User: An exposed phenylalanine near the start of the chain marks this site on a PIN domain-containing protein from Actinomycetes. I have that target and a helical minibinder.

Target: MTFGAVLDANVLVPVALADTLLGAAEAGLFRPLWSGRILAEVRSAVLRVRPELAPARVDARLHAMNAAFEDALVTGWEPLVDGIVLGDDPDDRHVVATALRGGAEAVVTSNLSDFPEPAMTGLGLHAVSADDFLLDLADLDSDAMLAVVRRQAAVKTRPPLTVGDVLAALARAGVPRFAAHVRAIVV

Starting binder: MYEELKEKYKKAMERMKNSGKPSSSSLVHLRMFEHKLKKELIKELGGDEELQEELEELFAETEELE

Here is the predicted structure of the unmutated complex.
Amino acid sequence: MTFGAVLDANVLVPVALADTLLGAAEAGLFRPLWSGRILAEVRSAVLRVRPELAPARVDARLHAMNAAFEDALVTGWEPLVDGIVLGDDPDDRHVVATALRGGAEAVVTSNLSDFPEPAMTGLGLHAVSADDFLLDLADLDSDAMLAVVRRQAAVKTRPPLTVGDVLAALARAGVPRFAAHVRAIVV
Amino acid sequence: MYEELKEKYKKAMERMKNSGKPSSSSLVHLRMFEHKLKKELIKELGGDEELQEELEELFAETEELE
Repeated sequence: MTFGAVLDANVLVPVALADTLLGAAEAGLFRPLWSGRILAEVRSAVLRVRPELAPARVDARLHAMNAAFEDALVTGWEPLVDGIVLGDDPDDRHVVATALRGGAEAVVTSNLSDFPEPAMTGLGLHAVSADDFLLDLADLDSDAMLAVVRRQAAVKTRPPLTVGDVLAALARAGVPRFAAHVRAIVV
Repeated sequence: MYEELKEKYKKAMERMKNSGKPSSSSLVHLRMFEHKLKKELIKELGGDEELQEELEELFAETEELE
């Protein structure tokens, strides 16, 4: 079975980053997992950052994600929450419950402090940054990751984007080391 | 493909052995390779029993790092 990882809401909010992660999953490099609550947090955060977007557009994108990755939606995690200890802030216990129920080995997040290492290790889990995660995937299959980024640029037509534009957006989205790594390969 | 991935795994494992405490990123990295190797063994090599045993011995070394 392909390596499974839960995508925390914060790595799904920046569109460029989400598209790269989901492109890697579509290429078969990892199995993405999320829950209805994670997607609700994505929806809320996107509308807060971009209040001009029609909620129906955001809902359509989330629906498309579930349709493209039919095994990604984890259900039945709720009863696990009360047994999870993450430290002082329980707000992210649902992410850990999703990982446990879905059989993931990692949580990909932009905020590692939400997932203290002692608590995660005690559950057989690891929290990793999106930057480290993408670099690990590039080492696993460099040609596939390059193809993901090139396809991501190629599908944009309004306005057209270069690979350089995608890499700049990725650096701004919190994965500057991955962006630099890919830039070095392409020129 | 299988042999190339196995050599990358061995190099990553040796790098982690030479470091102090393995990081979460390093452990995730090795686990990614383990899943890929198991999949390629079935796909390209028919799940050969001798290769399966060899692979399990290799993975056991990683478990000692945790």

How do they meet?

Model: Mainly through the binder's second helix, which lies across the target's Phe3, between its His126 and Leu140. All structures and outcomes here come from computational prediction, with no binding measured. Each mutant is compared with the template, the best design so far.

User: Does the binder gain or lose from glutamine in place of Ser24, threonine in place of Leu27 and leucine in place of His35?

Model: It loses heavily, by this estimate. In the template, Ser24 and Leu27 touch the target's His126, while His35 hydrogen-bonds to the target's Glu105 and Met1 backbone. Leucine cannot make those bonds, but the mutant has no reliable pose, so the cause is uncertain.

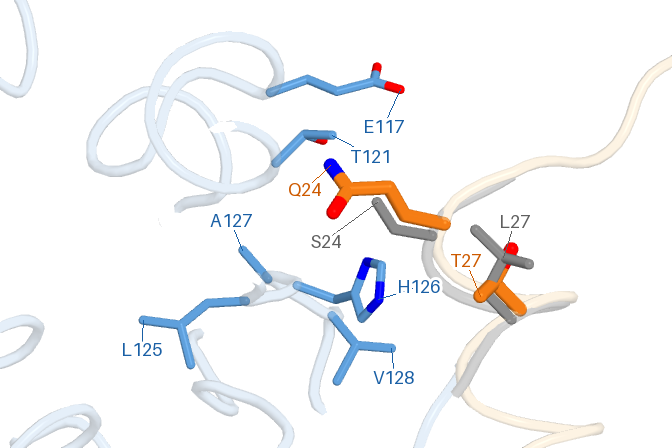
Glutamine in place of Ser24 and threonine in place of Leu27 near the target's His126, with old side chains gray, new ones orange and target residues blue. Dashes in these pictures mark polar contacts in a single prediction; the text follows the consensus of the predictions, so the two can differ.

User: Which way does affinity move with valine in place of Lys8, aspartate in place of Ser24 and arginine in place of Leu27?

Model: Sharply downward, in the prediction. Positions 24 and 27 still touch the target's His126, but Asp24 brings a negative charge close to the target's Glu117. Valine also forfeits the first helix's hydrogen bond to the target's Asp139 backbone. Either could hurt.

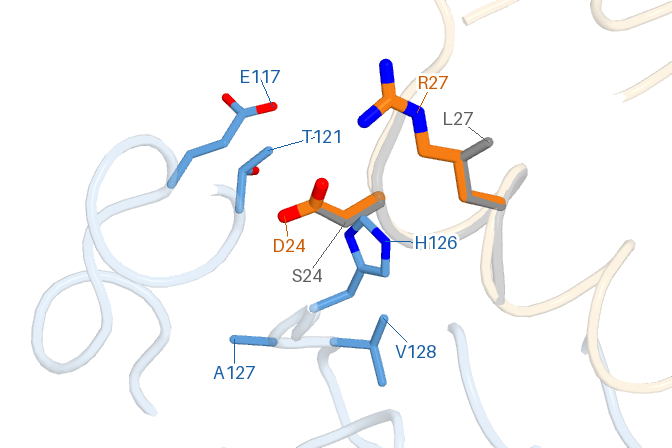
Aspartate in place of Ser24 and arginine in place of Leu27, near the target's Glu117 and His126.

User: What's the verdict on isoleucine in place of Met32 and glutamate in place of Lys39?

Model: Favorable: much stronger predicted binding, making this the template. Like methionine, Ile32 sits against the target's Phe3, Phe133, Asp136, Leu137 and Leu140, and its stiffer side chain may suit that largely hydrophobic patch. Glu39 keeps lysine's hydrogen bond to the target's Thr2 and adds bonding to its backbone. Neither mutation can be credited alone.

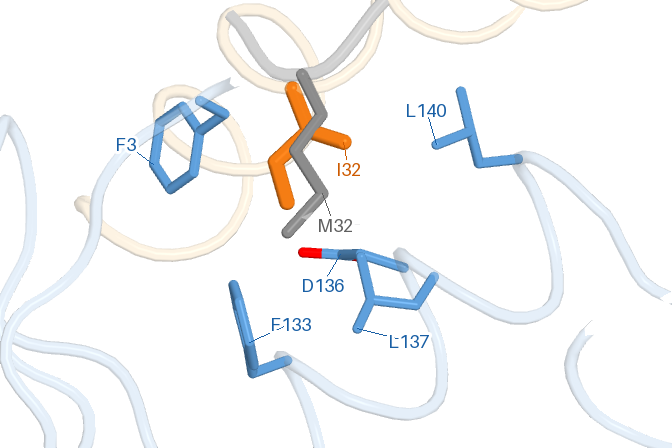
Isoleucine in place of Met32, among the target's Phe3, Phe133, Leu137 and Leu140.

User: Does threonine in place of Ser23, with lysine in place of His29, strengthen, weaken or preserve binding?

Model: Preserves it, by this estimate, and the template stays. Loop position 23 has no lasting target contact either way. Lys29 turns histidine's hydrogen bond with the target's Asp139 into a salt bridge, a sensible pairing that brings no clear gain here.

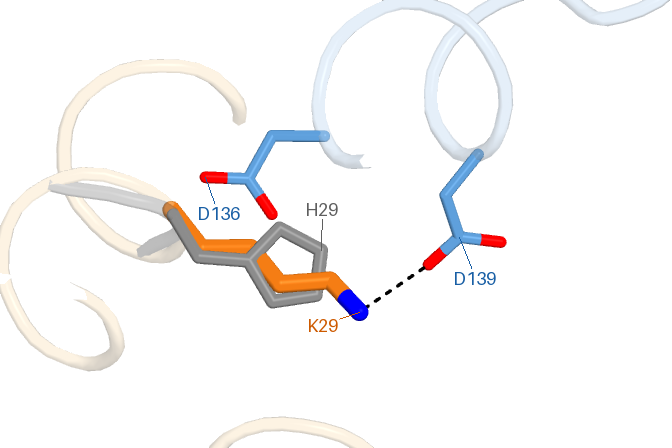
Lysine in place of His29, beside the target's Asp136 and Asp139.

User: Predict the shift for lysine in place of His29, asparagine in place of His35 and phenylalanine in place of Lys36.

Model: Affinity likely drops steeply. Lys29 forms its salt bridge again, but the smaller Asn35 retains only the bond to the target's Glu105, losing Met1, Thr2 and Phe3. Phe36 touches the target's Leu140 as lysine does, while the binder's Ile32 loses that contact. Positions 35 and 36 are the likelier causes.

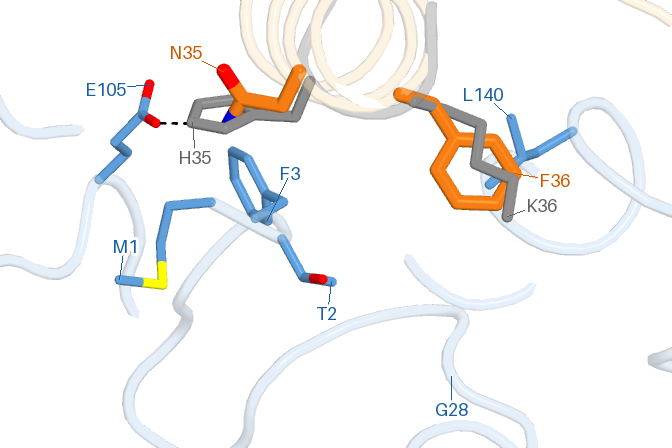
Asparagine in place of His35 and phenylalanine in place of Lys36, with the target's Phe3, Glu105 and Leu140.

User: Your verdict on aspartate in place of Arg31 and leucine in place of His35?

Model: Unfavorable: far weaker predicted binding, with no trustworthy pose. The template holds the target's Glu105 through Arg31's salt bridge and His35's hydrogen bond. Substituting an acid and a hydrocarbon plausibly leaves that carboxylate repelled and unpartnered.

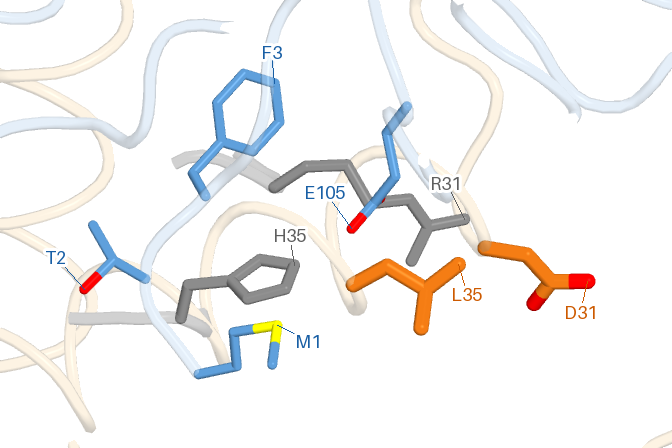
Aspartate in place of Arg31 and leucine in place of His35, overlaid on the template's pose near the target's Phe3 and Glu105.

User: What do you estimate for methionine in place of Leu5 and glutamine in place of Arg31?

Model: Weaker binding, by this estimate. Met5 rests on the target's Leu140, which leucine only grazes. Gln31 still lies against the target's Phe3 but, being neutral, loses the salt bridge to Glu105, which may outweigh the added packing.

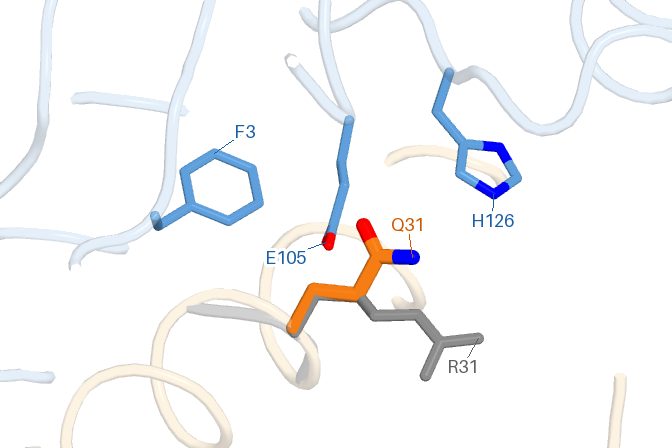
Glutamine in place of Arg31, beside the target's Phe3 and Glu105.

User: Where does affinity go with leucine in place of His29, methionine in place of Ile32 and glutamate in place of Lys36?

Model: Likely far downward. No dependable pose emerges, so explanations are tentative. Leucine cannot replace histidine's hydrogen bond to the target's Asp139, methionine undoes part of the earlier gain's mutation pair, and glutamate adds negative charge near an already acidic target helix.

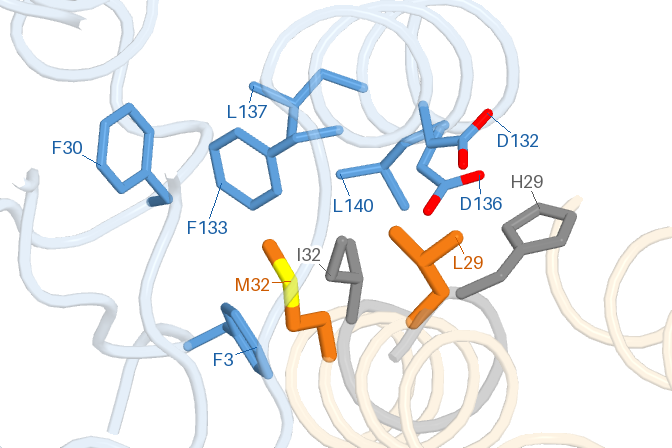
Methionine in place of Ile32 and leucine in place of His29, overlaid on the template's pose near the target's Phe3, Asp136 and Leu140.

User: How do you judge methionine in place of Leu5, alanine in place of Val28 and serine in place of Arg31?

Model: Unfavorable: much weaker modelled binding. Val28 spans the target's Phe3, His126 and Val128, whereas alanine reaches only His126, probably leaving a gap. Ser31 offers the target's Glu105 a hydrogen bond instead of a salt bridge, and Met5, like leucine, only brushes the target's Leu140.

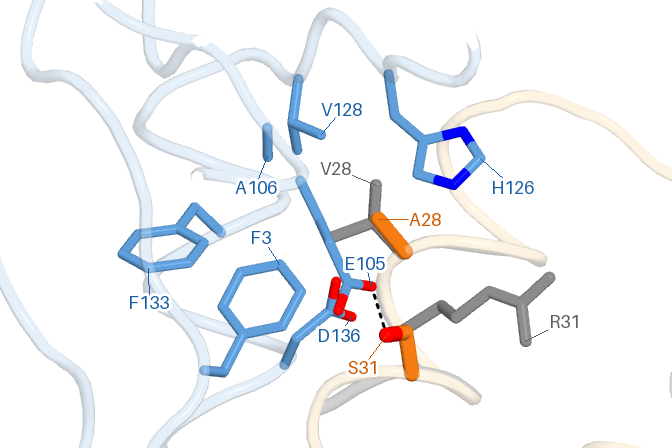
Alanine in place of Val28 and serine in place of Arg31, with the target's Phe3, Glu105, His126 and Val128.

User: Does binding change with glutamate in place of Ser24, alanine in place of Arg31 and tyrosine in place of Phe33?

Model: It weakens greatly, by this estimate. In this template Ser24 hydrogen-bonds to the target's Glu117 and His126; glutamate keeps the His126 bond but puts like charges together. Ala31 gives up the salt bridge to the target's Glu105. Tyr33's new hydrogen bonds to the target's Asp139 apparently cannot compensate.

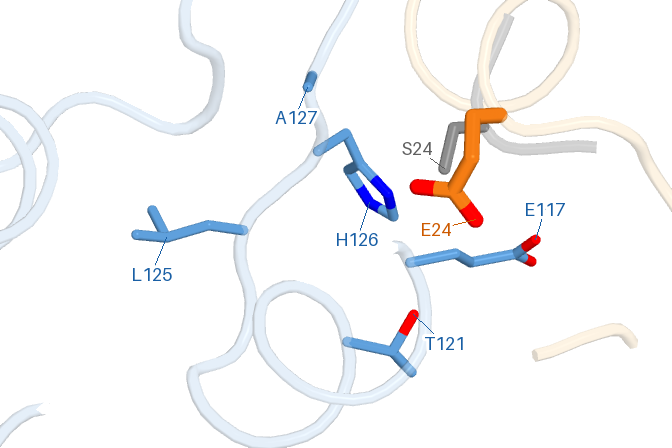
Glutamate in place of Ser24, near the target's Glu117 and His126.

User: Predict the direction for isoleucine in place of Leu27, lysine in place of His29 and phenylalanine in place of Leu45.

Model: Upward; affinity likely rises, and this mutant becomes the template. Ile27 stays on the target's His126, Lys29 pairs with the target's Asp139, and the binder's Val28 now also reaches the target's Ala106. Phe45 stays off the interface. Lys29 brings no clear gain in an earlier mutant, so its salt bridge may not be the whole explanation.

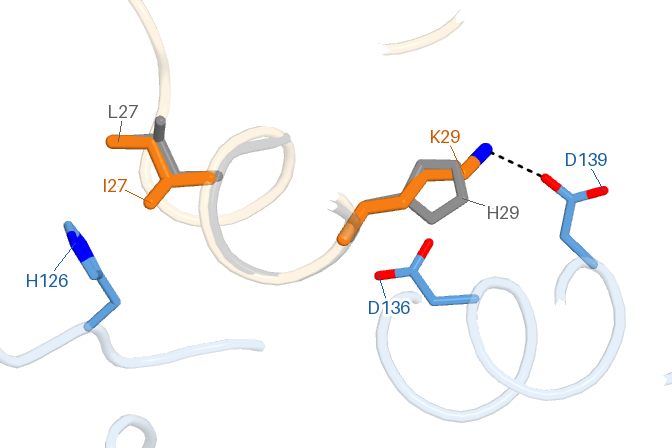
Lysine in place of His29 and isoleucine in place of Leu27, with the target's His126, Asp136 and Asp139.

User: What's the verdict on glutamate in place of Lys11, aspartate in place of Asn18 and threonine in place of Ser23?

Model: Indifferent: no real predicted change, so none is kept. Positions 11 and 18, in the first helix, have no stable target contact before or after, and position 23 loses only a glancing touch with the target's Glu117.

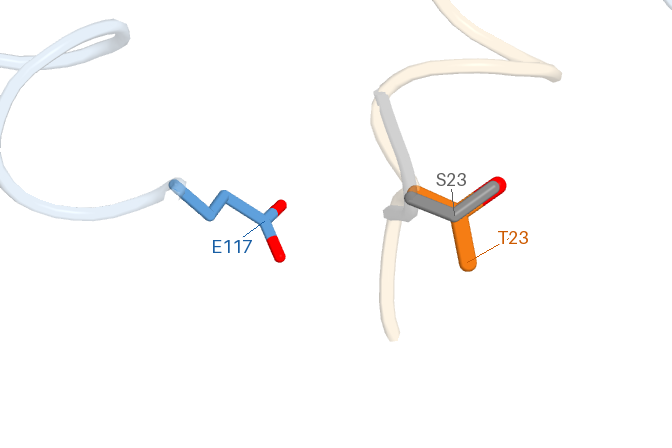
Threonine in place of Ser23, near the target's Glu117.

User: Your estimate for lysine in place of Arg31, valine in place of Ile32 and asparagine in place of His35?

Model: Binding is predicted to weaken. Lys31 touches the target's Phe3, as arginine does in this template. The shorter Val32 no longer reaches the target's Phe133 or Leu137, and Asn35 lacks histidine's hydrogen bonds to the target's Met1 and Glu105. Lost reach is a plausible cause.

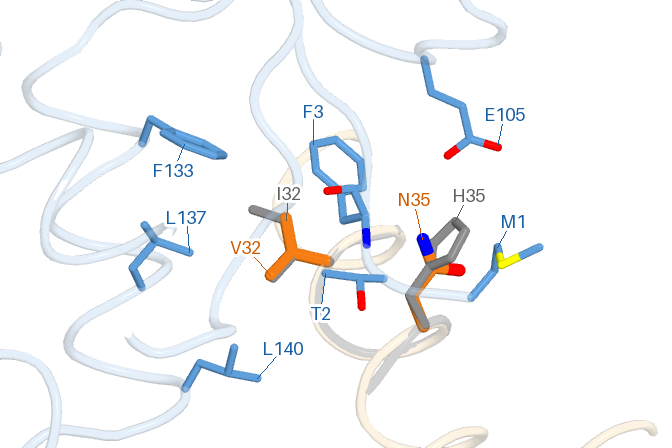
Asparagine in place of His35 and valine in place of Ile32, with the target's Phe3, Glu105, Phe133 and Leu137.

User: Which way does affinity shift with isoleucine in place of Leu5 and alanine in place of Lys36?

Model: Neither way; it is likely unchanged, and the template stands. Ile5 makes fuller contact with the target's Leu140 and Ala36 still touches it, although the binder's Ile32 no longer does. Lysine's charge at position 36 seems dispensable here.

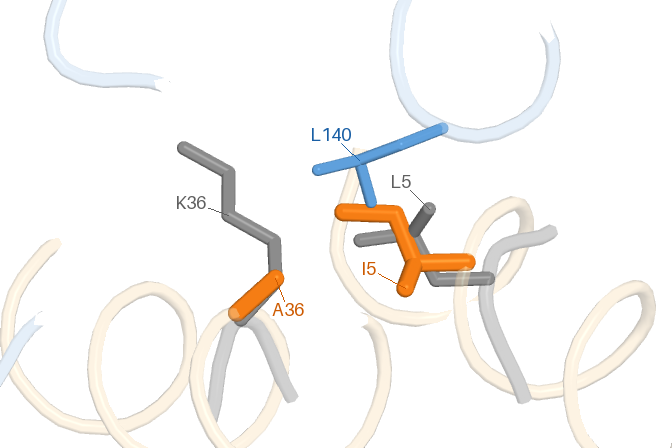
Alanine in place of Lys36 and isoleucine in place of Leu5, around the target's Leu140.

User: And the verdict on alanine in place of Pro22, threonine in place of Glu40 and alanine in place of Glu64?

Model: Favorable: stronger predicted binding, and a new template. None of the new side chains holds onto the target, so direct contacts don't explain it. The binder's Ser24 gains a backbone hydrogen bond to the target's Glu117, while Ser25 loses its bond to the target's Asp132. Removing the loop proline may let the helix settle differently, and shedding acids may suit this acidic site.

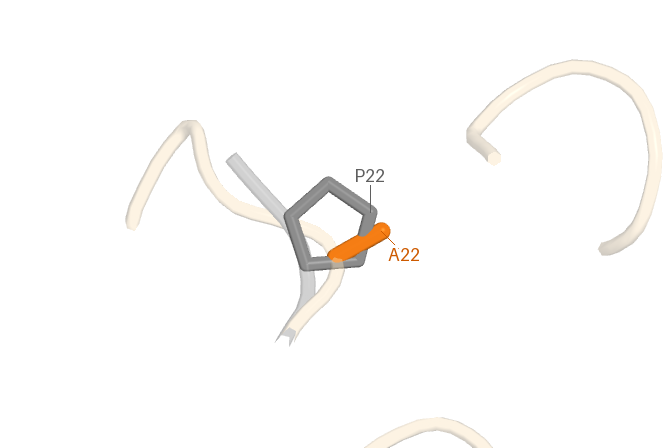
Alanine in place of Pro22, with no target residue close enough to show.

User: Is binding strengthened, weakened or preserved by phenylalanine in place of Ser25, leucine in place of Ile27 and phenylalanine in place of Glu39?

Model: Greatly weakened, by this estimate. Phe39 abandons glutamate's hydrogen bonds to the target's Thr2, and Phe25 sets a nonpolar ring against the target's charged Asp132, which serine merely skims. Leu27 still touches the target's His126, but the binder's Val28 loses the target's Ala106.

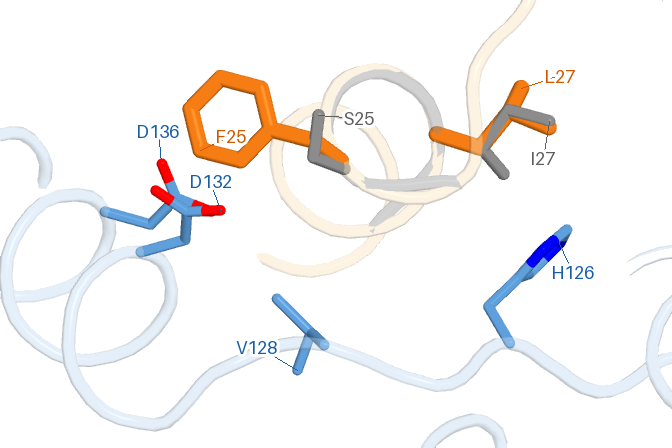
Phenylalanine in place of Ser25 and leucine in place of Ile27, with the target's His126 and Asp132.

User: Predict the shift for phenylalanine in place of Leu5, tyrosine in place of Arg31 and leucine in place of Ile32.

Model: Affinity likely falls a long way. Phe5 gains packing on the target's Leu140 and Tyr31 on its Glu105, but Leu32 trades the target's Phe133 for Asp136, and Ser24 loses its backbone bond. Side-chain shape may matter more than added bulk.

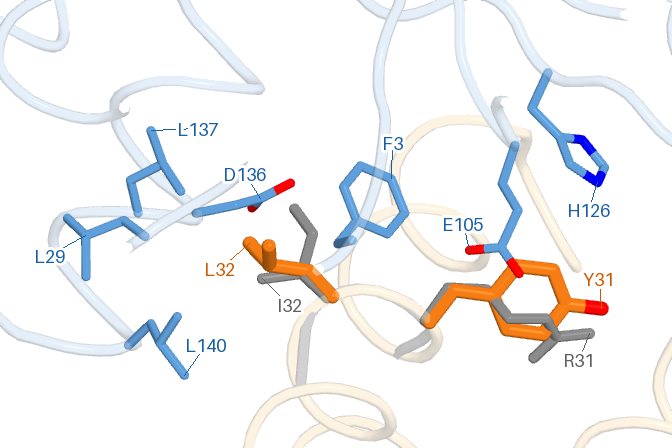
Leucine in place of Ile32 and tyrosine in place of Arg31, with the target's Phe3, Glu105 and Asp136.

User: What's the verdict on histidine in place of Lys29, methionine in place of Ile32 and glutamate in place of Thr40?

Model: Unfavorable: weaker predicted binding. All three restore starting residues. His29 exchanges the salt bridge with the target's Asp139 for a hydrogen bond, Met32 touches the target's Asp136 but misses Leu140, and Glu40 stays clear of the target. Arg31 regains its salt bridge to the target's Glu105, evidently without making up the difference.

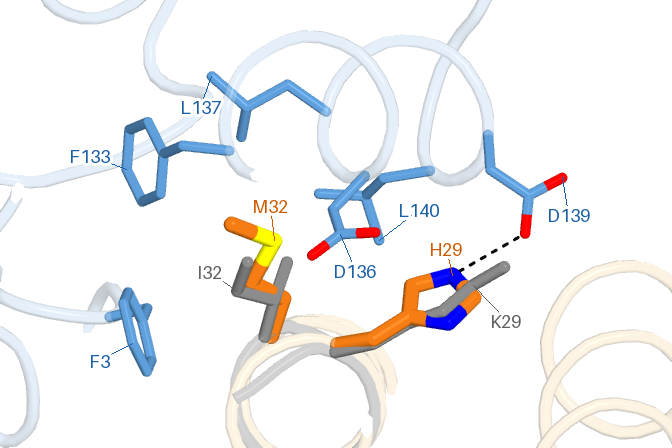
Methionine in place of Ile32 and histidine in place of Lys29, with the target's Phe3, Asp139 and Leu140.

User: Which design comes out best?

Model: The template carrying Ala22, Ile27, Lys29, Ile32, Glu39, Thr40, Phe45 and Ala64. It has a confidently modelled interface and is predicted to bind far better than the starting design.

Its sequence: MYEELKEKYKKAMERMKNSGKASSSSIVKLRIFEHKLKETLIKEFGGDEELQEELEELFAETEALE

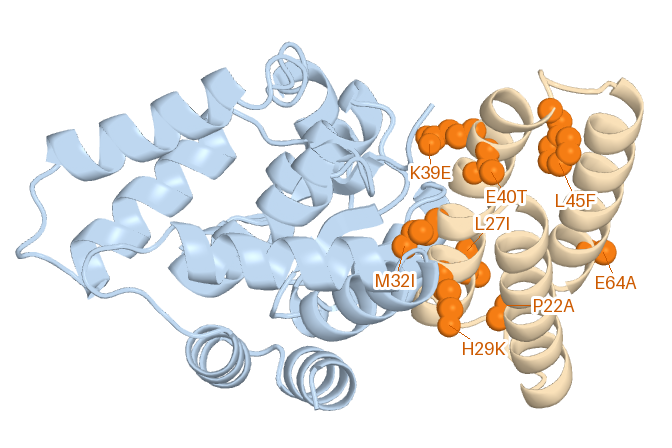
The final complex, with the target pale blue, the binder pale orange and side chains that differ from the start as orange spheres.

User: So what does this target want from a binder?

Model: The predictions favor a helix with branched hydrophobic side chains at its center: Val28 over the target's Phe3 and Val128, Ile32 against its Phe3, Phe133, Leu137 and Leu140, and Ile27 on its His126.

Around these, they favor matched polar groups: small, neutral Ser24 by the target's Glu117 and His126, Lys29 opposite its Asp139, His35 linking its Met1 backbone and Glu105, and Glu39 on its Thr2. Arg31 is worth keeping against the target's Phe3, although its salt bridge comes and goes.

They disfavor acids at binder positions 24 and 31, smaller side chains at 28, 32 and 35, and nonpolar replacements for the hydrogen-bonding residues at 35 and 39. Because every mutant combines mutations, each of these preferences remains an inference.